# Designing a minibinder against the ribonuclease P protein

An arginine on a helix of the target sits among the binder's side chains, with aromatic rings against its long stem and carboxylates at its charged tip. The target is the ribonuclease P protein component from an Alphaproteobacteria bacterium, and the binder is a 64-residue, three-helix miniprotein.

Target sequence: MGRKLETLKVRTDFLRVAGGGRRAAGRGLVVQAAPRPHQPSGAARIRVGFTASRKVGNAVVRNRAKRRLRAAAASVLPALGQPGTDYVLIARAGTADRPFAELVADLEAALRRIGGGGAPRPSGAGRASLSHEASGEAHQARH

Starting binder: PDEEFDDLVDEFIEFLVDNPDIKKSIIEKMKREIYDFEKAKTDEEKEVVIEIFENYLERQKAKQ

Computed backbone of the complex, before any changes:
């Protein structure tokens, strides 16, 4: 049924996914996804990494947020993650305190938006009204 | 020093998410700093990279 999850640990892999990947945002997280480079044939494994900036809170809050995202990923990605894909889950200010079922629902919804086909979609409400996102999404579409 | 650097890299990742049109040269600069941090053998060398990374990131954020 689901894929076995590996942890994404290499810092430059996080940057590759952030700089060139698809993304979707929910209330409790942002999800980014990119194909895993140099995947040989065989089992198509999923890797997932977690980030939490200082905007999320102090070290205790950031660690709690990452633990909660890791648990949500373990619950969802084996069944809903695309084989051979690297994911980065990015904490938001409310991640540490959001009900866990809602974090799971956020991740499920974000994965469906990423896997809906076609060009990557911008995150946030009213994309046309957010000038900075518009520029970045246009560049990602160059892929 | 490793925890502090991980926090800075997390901030840069969030910055990239918020600024998807950022120049590739900025990303390449930060990749070089990550390489230098991972190659560093002493805490003093790591602290230098942390300082460089943090100052550059703050400068880029101020431009946005």
């Amino acid at each position: 049924m689901g894929r076995k999850l590996e942890t994404l640990k290499v810092r430059t892999d996080f940057l590759r996914v952030a700089g060139g990947g698809r993304r979707a945002a929910g209330r409790g997280l942002v999800v980014q996804a990119a194909p895993r480079p140099h995947q040989p044939s065989g089992a198509a494994r999923i890797r997932v990494g977690f980030t939490a900036s200082r905007k999320v809170g102090n070290a205790v809050v950031r660690n709690r947020a990452k633990r909660r995202l890791r648990a949500a990923a373990a619950s969802v990605l084996p069944a809903l993650g695309q084989p051979g894909t690297d994911y980065v889950l990015i904490a938001r200010a409310g991640t540490a305190d959001r009900p866990f079922a809602e974090l799971v629902a956020d991740l499920e919804a974000a994965l469906r938006r990423i896997g809906g086909g076609g060009a990557p979609r911008p995150s946030g409400a009213g994309r046309a009204s957010l000038s900075h996102e518009a520029s970045g999404e246009a560049h990602q579409a160059r892929h | 020093p490793d925890e502090e650097f991980d926090d800075l890299v997390d901030e840069f990742i969030e910055f990239l998410v918020d600024n998807p049109d950022i120049k590739k040269s900025i990303i390449e600069k930060m990749k070089r700093e990550i390489y230098d941090f991972e190659k560093a053998k002493t805490d003093e060398e790591k602290e230098v990279v942390i300082e460089i990374f943090e100052n550059y990131l703050e400068r880029q954020k101020a431009k946005q």

That arginine is the target's Arg11. Nearby, the target offers a hydrophobic patch around Phe14 and Leu15, and more positive charge at Arg54, Lys55, Arg62 and Lys66. Each mutant edits the working design, the best binder so far, and is compared with it. All structures here are models, and every effect on binding is a prediction drawn from them.

## Ile34Val + Phe37Leu

The likely effect of Ile34Val + Phe37Leu is that binding gets weaker. On the binder's second helix, Ile34 rests against the target's Arg11, Thr12 and Leu15, and Phe37 against Arg11. Both replacements are smaller and may leave that surface poorly covered, but the mutant has no reliable pose to confirm it.

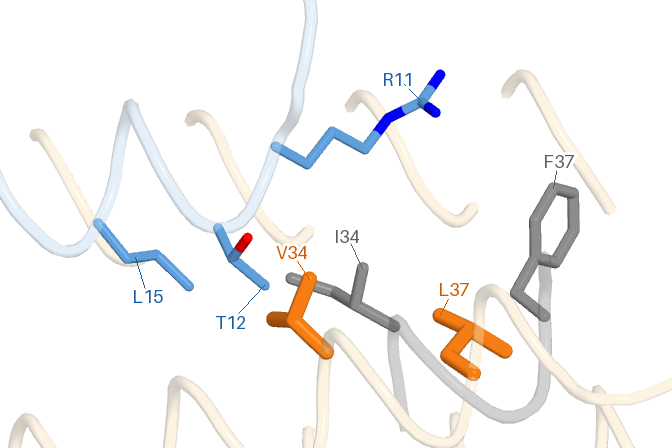
Ile34Val + Phe37Leu beside the target's Arg11, Thr12 and Leu15, with old side chains gray, new ones orange and target residues blue. Dashes in these pictures mark polar contacts in a single prediction; the discussion ignores those that don't recur across predictions.

## Lys24Gln

The interaction between the target and the Lys24Gln variant is predicted to be essentially unaffected. Neither side chain at this second-helix position keeps steady contact with the target, which probably explains the indifference. Lys24 stays.

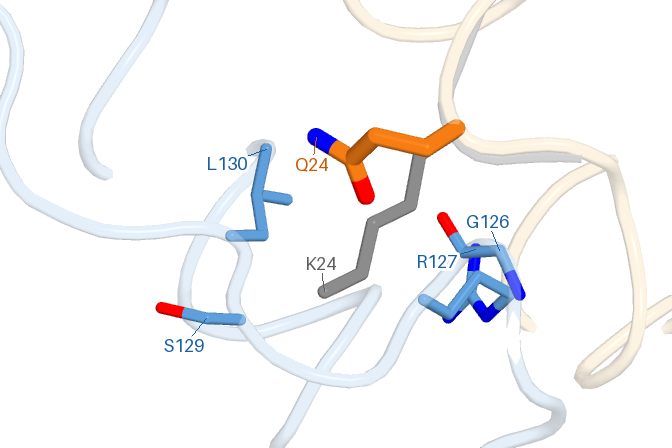
Lys24Gln and the target's Gly126, Arg127, Ser129 and Leu130, with the old binder overlaid on the new pose.

## Asp7Trp + Glu38Gln

If Asp7Trp + Glu38Gln is made, the binder is expected to bind the target worse. Asp7 on the first helix forms a salt bridge with the target's Arg62, as Glu38 on the second does with Arg11. The mutant, whose placement is uncertain, gives up both charges and adds a bulky ring.

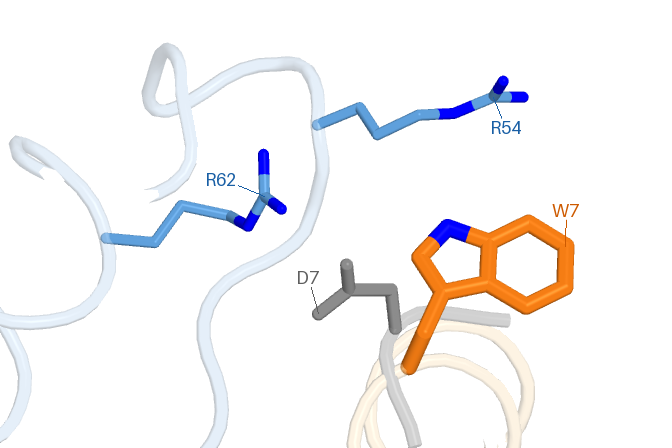
Asp7Trp near the target's Arg54 and Arg62, with the mutant overlaid on the earlier pose.

## Ile13Val

The likely effect of Ile13Val is that binding gets much stronger. Ile13, on the first helix, touches the target's Phe14, Leu15 and Thr51. Valine keeps Phe14 and Thr51 but trades Leu15 for Ala18 and Ile90, while the binder's Glu11 gains a hydrogen bond to the backbone of the target's Arg54. Shedding a carbon may let the helix seat more snugly. This becomes the working design.

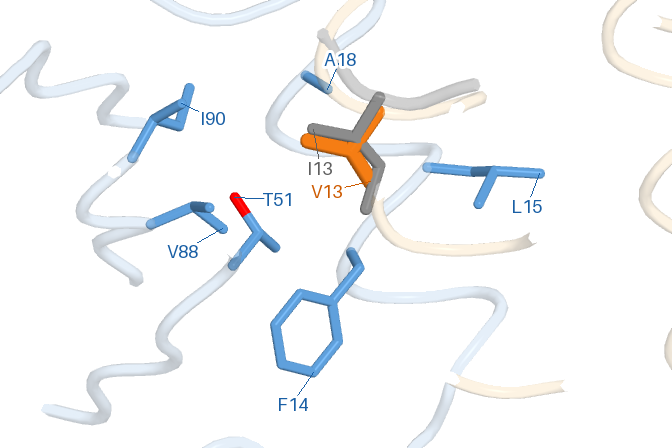
Ile13Val among the target's Phe14, Leu15, Ala18, Thr51, Val88 and Ile90.

## Asp6Glu + Val13Ile

The interaction between the target and the Asp6Glu + Val13Ile variant is predicted to suffer badly. The model finds no convincing pose. Restoring isoleucine undoes the previous gain, and glutamate lengthens a first-helix side chain already paired with the target's Arg11, though its share of the loss is unknown.

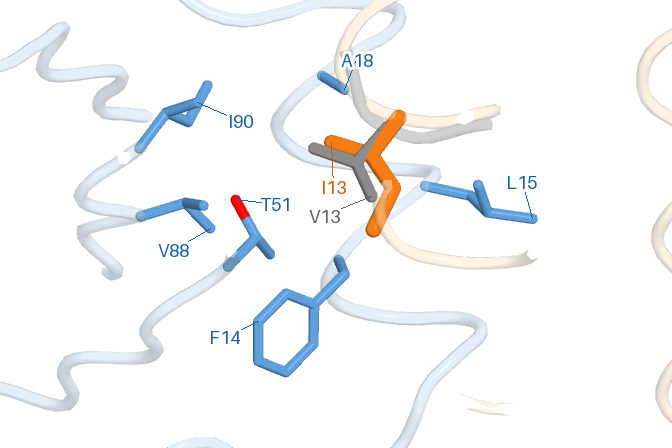
Val13Ile against the target's Phe14, Leu15, Ala18, Thr51, Val88 and Ile90.

## Val17Ala

If Val17Ala is made, the binder is expected to bind the target worse. Late in the first helix, Val17 leans on the target's Ala18, Arg23, Gln32 and Ile90. Alanine makes only a backbone hydrogen bond to Arg23.

The binder's Lys31 picks up the target's Leu15, but its Glu11 loses the hydrogen bond to Arg54 and its Val13 slips off Ala18. In this pose, valine's bulk seems to steady the helix, and it stays.

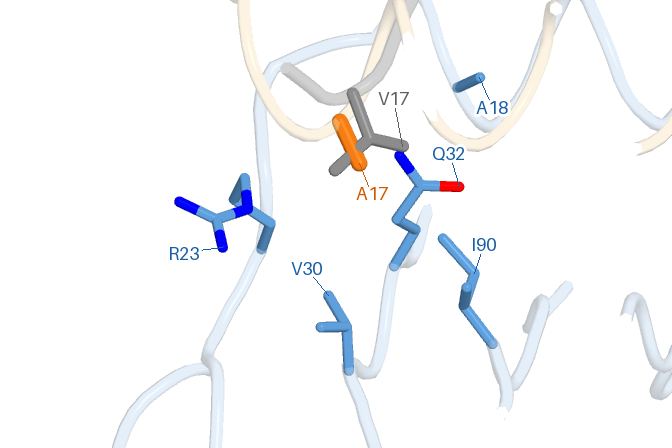
Val17Ala near the target's Ala18, Arg23, Val30, Gln32 and Ile90.

## Asp6Tyr + Glu58Gln

The likely effect of Asp6Tyr + Glu58Gln is that binding gets much weaker. Asp6 pairs with the target's Arg11, and Glu58, on the third helix, with its Arg54. Neutral replacements cannot form salt bridges, a plausible cost on so positive a surface, and no dependable pose emerges.

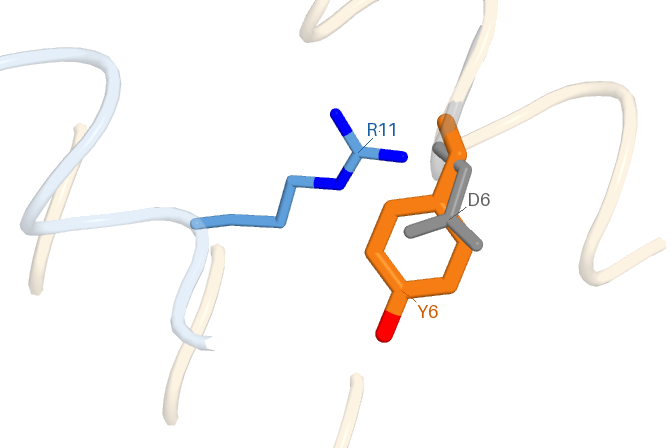
Asp6Tyr beside the target's Arg11.

## Asp10Thr + Phe12Val

The interaction between the target and the Asp10Thr + Phe12Val variant is predicted to suffer greatly. Asp10 touches the target's Thr51, hydrogen-bonds to the Ala52 backbone and pairs with Lys66, while Phe12 covers Leu15. The mutant cannot be placed with confidence. It loses a charge and a ring, and both new residues are β-branched, which could also unsettle the first helix.

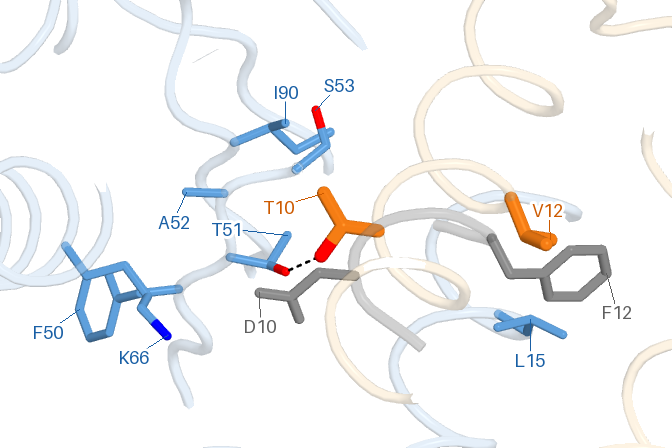
Asp10Thr + Phe12Val with the target's Leu15, Thr51, Ala52, Lys66 and neighbors.

## Val9Asp + Ile34Tyr

If Val9Asp + Ile34Tyr is made, the binder is expected to bind the target far worse. Val9, on the first helix, and Ile34 both give the target's Arg11 nonpolar contact. An acid near arginine sounds attractive, but aspartate may meet the stem rather than the tip, and tyrosine may crowd the target's Thr12 and Leu15. Without a trustworthy pose, both ideas remain guesses.

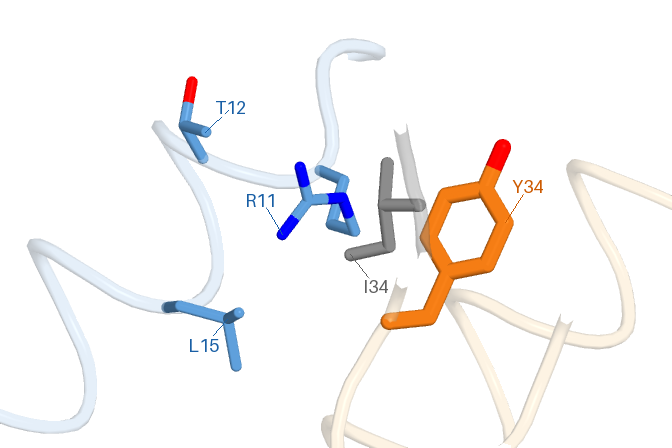
Ile34Tyr beside the target's Arg11, Thr12 and Leu15.

## Asp10Glu + Glu11Gln

The likely effect of Asp10Glu + Glu11Gln is that binding gets much weaker. The binder's Glu11 lies along the target's Ser53 and Arg54, engaging the arginine's backbone and charge. Glutamine gives up the salt bridge, while a longer acid at position 10 may overshoot the target's Ala52 and Lys66. No clear pose results.

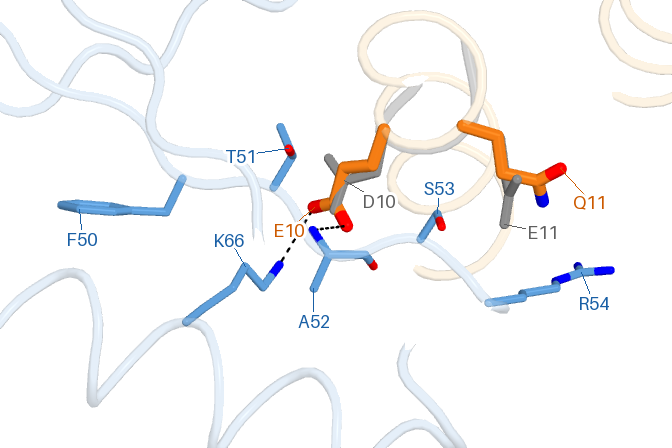
Asp10Glu + Glu11Gln along the target's Phe50 to Arg54, with Lys66.

## Val17Tyr + Ile34Leu

The interaction between the target and the Val17Tyr + Ile34Leu variant is predicted to suffer heavily. Leucine keeps isoleucine's partners. Tyrosine retains the target's Arg23, now with a backbone hydrogen bond, and Ile90, but swaps Ala18 and Gln32 for Val30 and Ala125.

The pose shifts, separating the binder's Leu16 from the target's Leu15 and its Glu58 from Arg54. The large ring may displace the helix, although leucine's different shape could contribute.

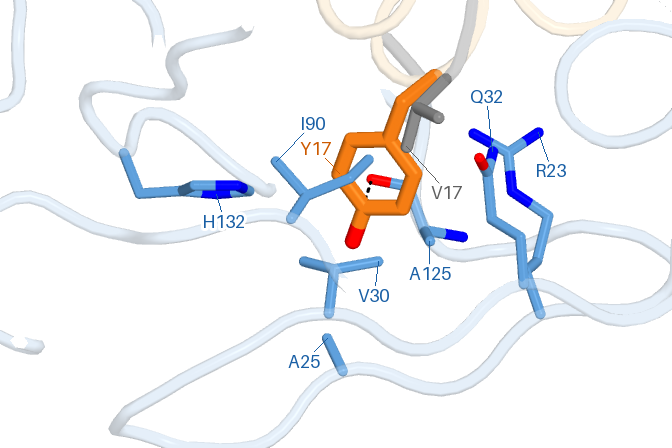
Val17Tyr near the target's Arg23, Val30, Gln32, Ile90 and Ala125, with the old binder overlaid on the new pose.

## Val9Ile + Ile34Ser

If Val9Ile + Ile34Ser is made, the binder is expected to bind the target much worse. Isoleucine adds bulk beside the target's Arg11, while small, polar serine probably cannot replace the nonpolar cover over Arg11, Thr12 and Leu15. The modeled placement is too uncertain to show which matters more.

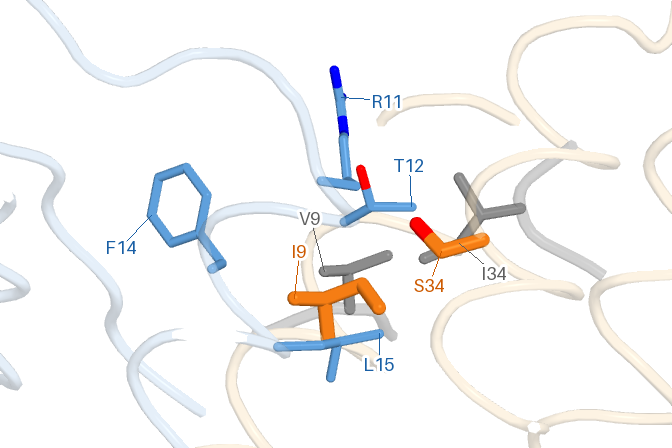
Val9Ile + Ile34Ser around the target's Arg11, Thr12, Phe14 and Leu15.

## Phe5Tyr + Glu54Asp

The likely effect of Phe5Tyr + Glu54Asp is that binding gets far weaker. Phe5, early in the first helix, lies against the target's Arg11, and the binder's Glu54, on the third, only grazes the target's Arg54. Adding a hydroxyl and shortening an acid look mild, yet no credible pose remains. The contacts do not explain so large a loss.

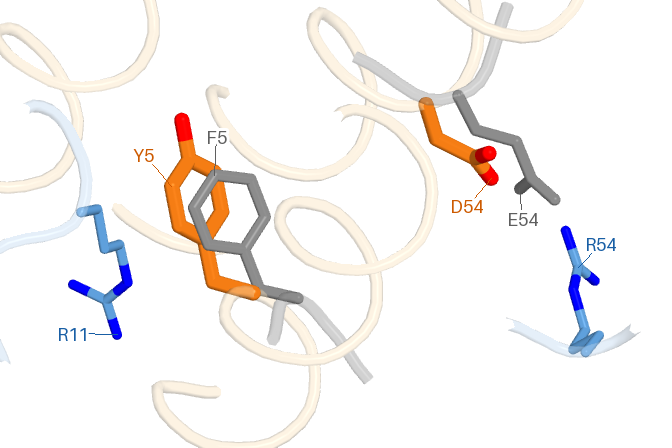
Phe5Tyr + Glu54Asp with the target's Arg11 and Arg54.

## Phe5Tyr + Glu11Tyr

The interaction between the target and the Phe5Tyr + Glu11Tyr variant is predicted to suffer severely. Again the binder has no well-defined position. Tyrosine at 11 cannot form a salt bridge with the target's Arg54. Tyr5, which would sit by the target's Arg11, is also suspect after appearing in both these mutants, but it is never tested alone.

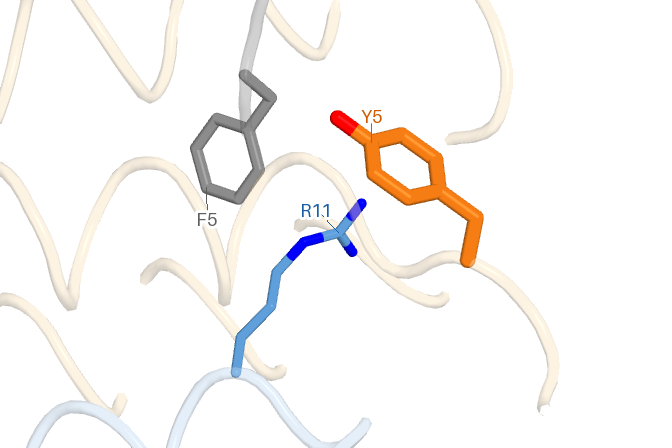
Phe5Tyr beside the target's Arg11, with the mutant overlaid on the earlier pose.

## Phe5Met + Glu11Asp

If Phe5Met + Glu11Asp is made, the binder is expected to bind the target better. Flexible methionine still lines the target's Arg11. Aspartate keeps the backbone hydrogen bond and salt bridge to Arg54, while giving up glutamate's close fit along Ser53 and Arg54.

The pose shifts. The binder's Asp2 gains a backbone hydrogen bond and a salt bridge to the target's Arg11, and its Glu14 pairs with Lys55. These gains apparently outweigh what binder residues Leu16, Val17 and Glu58 lose with the target's Leu15, Ile90 and Arg54, respectively. Both edits enter the working design.

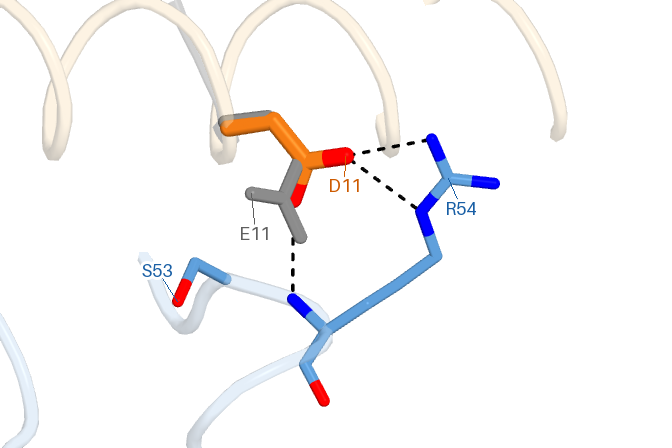
Glu11Asp beside the target's Ser53 and Arg54.

## Asp11Glu + Met30Phe

The likely effect of Asp11Glu + Met30Phe is that binding gets weaker. Glutamate recovers its contact along the target's Ser53 and Arg54, while second-helix position 30 only brushes Leu15 with either side chain. The pose moves, costing the binder's Glu14 its hydrogen bond to the target's Ser53 and its Glu54 a salt bridge to Arg54. The shorter acid may fit better, but phenylalanine could also cause the shift.

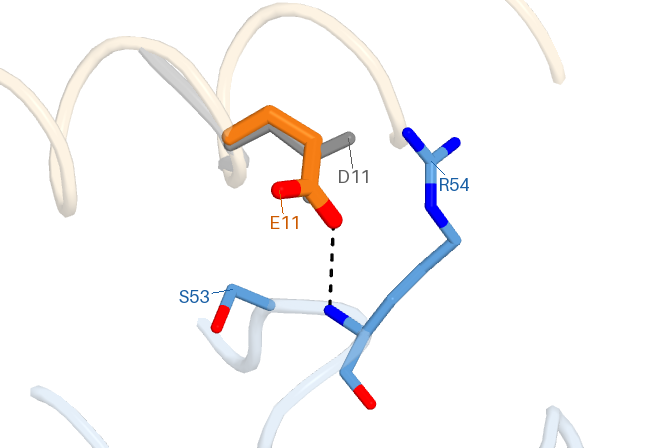
Asp11Glu by the target's Ser53 and Arg54, with the old binder overlaid on the new pose.

## Asp2Glu + Val17Ala

The interaction between the target and the Asp2Glu + Val17Ala variant is predicted to benefit. Glu2, at the start of the first helix, keeps aspartate's bonds to the target's Arg11. Ala17 keeps the backbone hydrogen bond to Arg23 but drops valine's contact with Val30, and the binder's Glu14 lies less closely against the target's Lys55.

Nothing here obviously explains the gain. Val17Ala alone was unfavorable earlier, but valine has since lost most of its side-chain partners, so trimming it may now cost less. Both edits are carried forward.

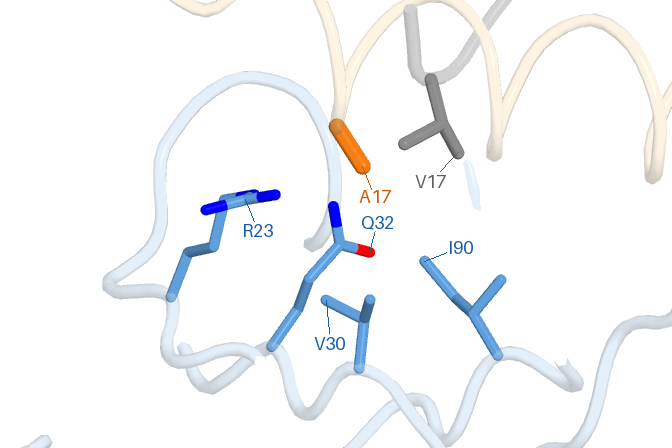
Val17Ala near the target's Arg23, Val30, Gln32 and Ile90.

## Asp7Gln

If Asp7Gln is made, the binder is expected to bind the target about equally well. Glutamine replaces the salt bridge to the target's Arg62 with a hydrogen bond, also bonds to the Ala52 backbone, and rests against Arg54 and Arg62. The binder's Asp11 gains contact with the target's Ser53. Together these seem to offset the lost charge, and Asp7 stays.

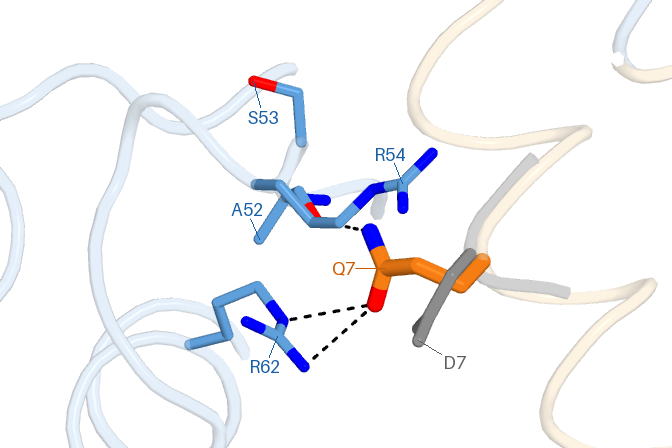
Asp7Gln among the target's Ala52, Ser53, Arg54 and Arg62.

## Val13Ile + Phe37Tyr

The likely effect of Val13Ile + Phe37Tyr is that binding gets weaker. Isoleucine again meets the target's Leu15 instead of Ala18, and Tyr37 only skims Arg11, where phenylalanine sat firmly. The binder's Glu38 finds the target's His139, but its Ile27 leaves Gly19. The result fits the earlier preference for Val13, though the hydroxyl may add to the loss.

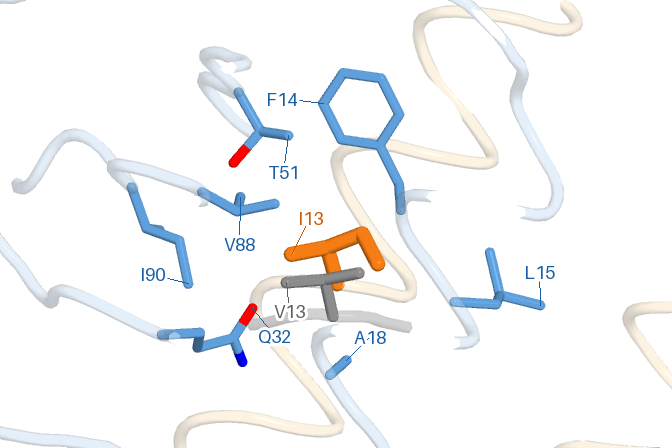
Val13Ile among the target's Phe14, Leu15, Ala18, Thr51, Ile90 and neighbors.

## What this target wants from a binder

The best design carries Asp2Glu + Phe5Met + Glu11Asp + Ile13Val + Val17Ala. It has a confidently modeled interface and is predicted to bind far better than the start.

Final binder: PEEEMDDLVDDFVEFLADNPDIKKSIIEKMKREIYDFEKAKTDEEKEVVIEIFENYLERQKAKQ

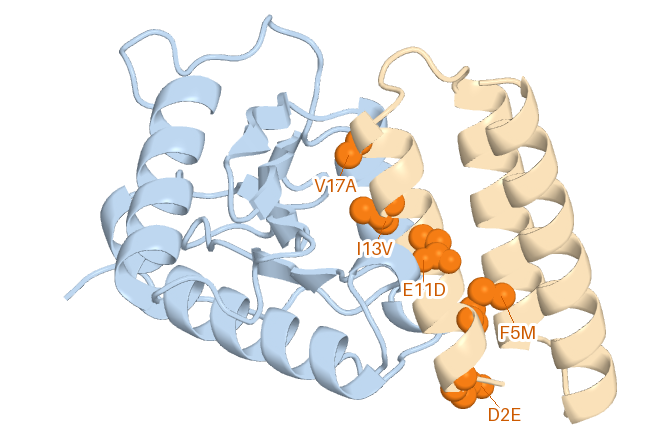
The final complex, with the target pale blue, the binder pale orange and side chains that differ from the start as orange spheres.

The predictions favor surrounding the target's Arg11 with nonpolar side chains for its stem (the binder's Met5, Val9, Ile34 and Phe37) and acids for its charge (Glu2, Asp6 and Glu38). In the hydrophobic patch, the clearest preference is valine over isoleucine at binder position 13, flanked by Phe12 and Leu16. Position 17 suits valine or alanine, depending on the pose and accompanying edits.

Along the target's positive loop and its neighbors, the models favor short acids at binder positions 10 and 11, facing the target's Lys66 and Arg54, with the binder's Glu14 reaching Ser53 and Lys55. Binder position 7 accepts aspartate or a hydrogen-bonding glutamine.

The predictions argue against new aromatic rings at the interface, less nonpolar cover around the target's Arg11, and removing acids without replacing their bonds. Those warnings come from paired edits, so they apply more firmly to the combinations than to any single substitution.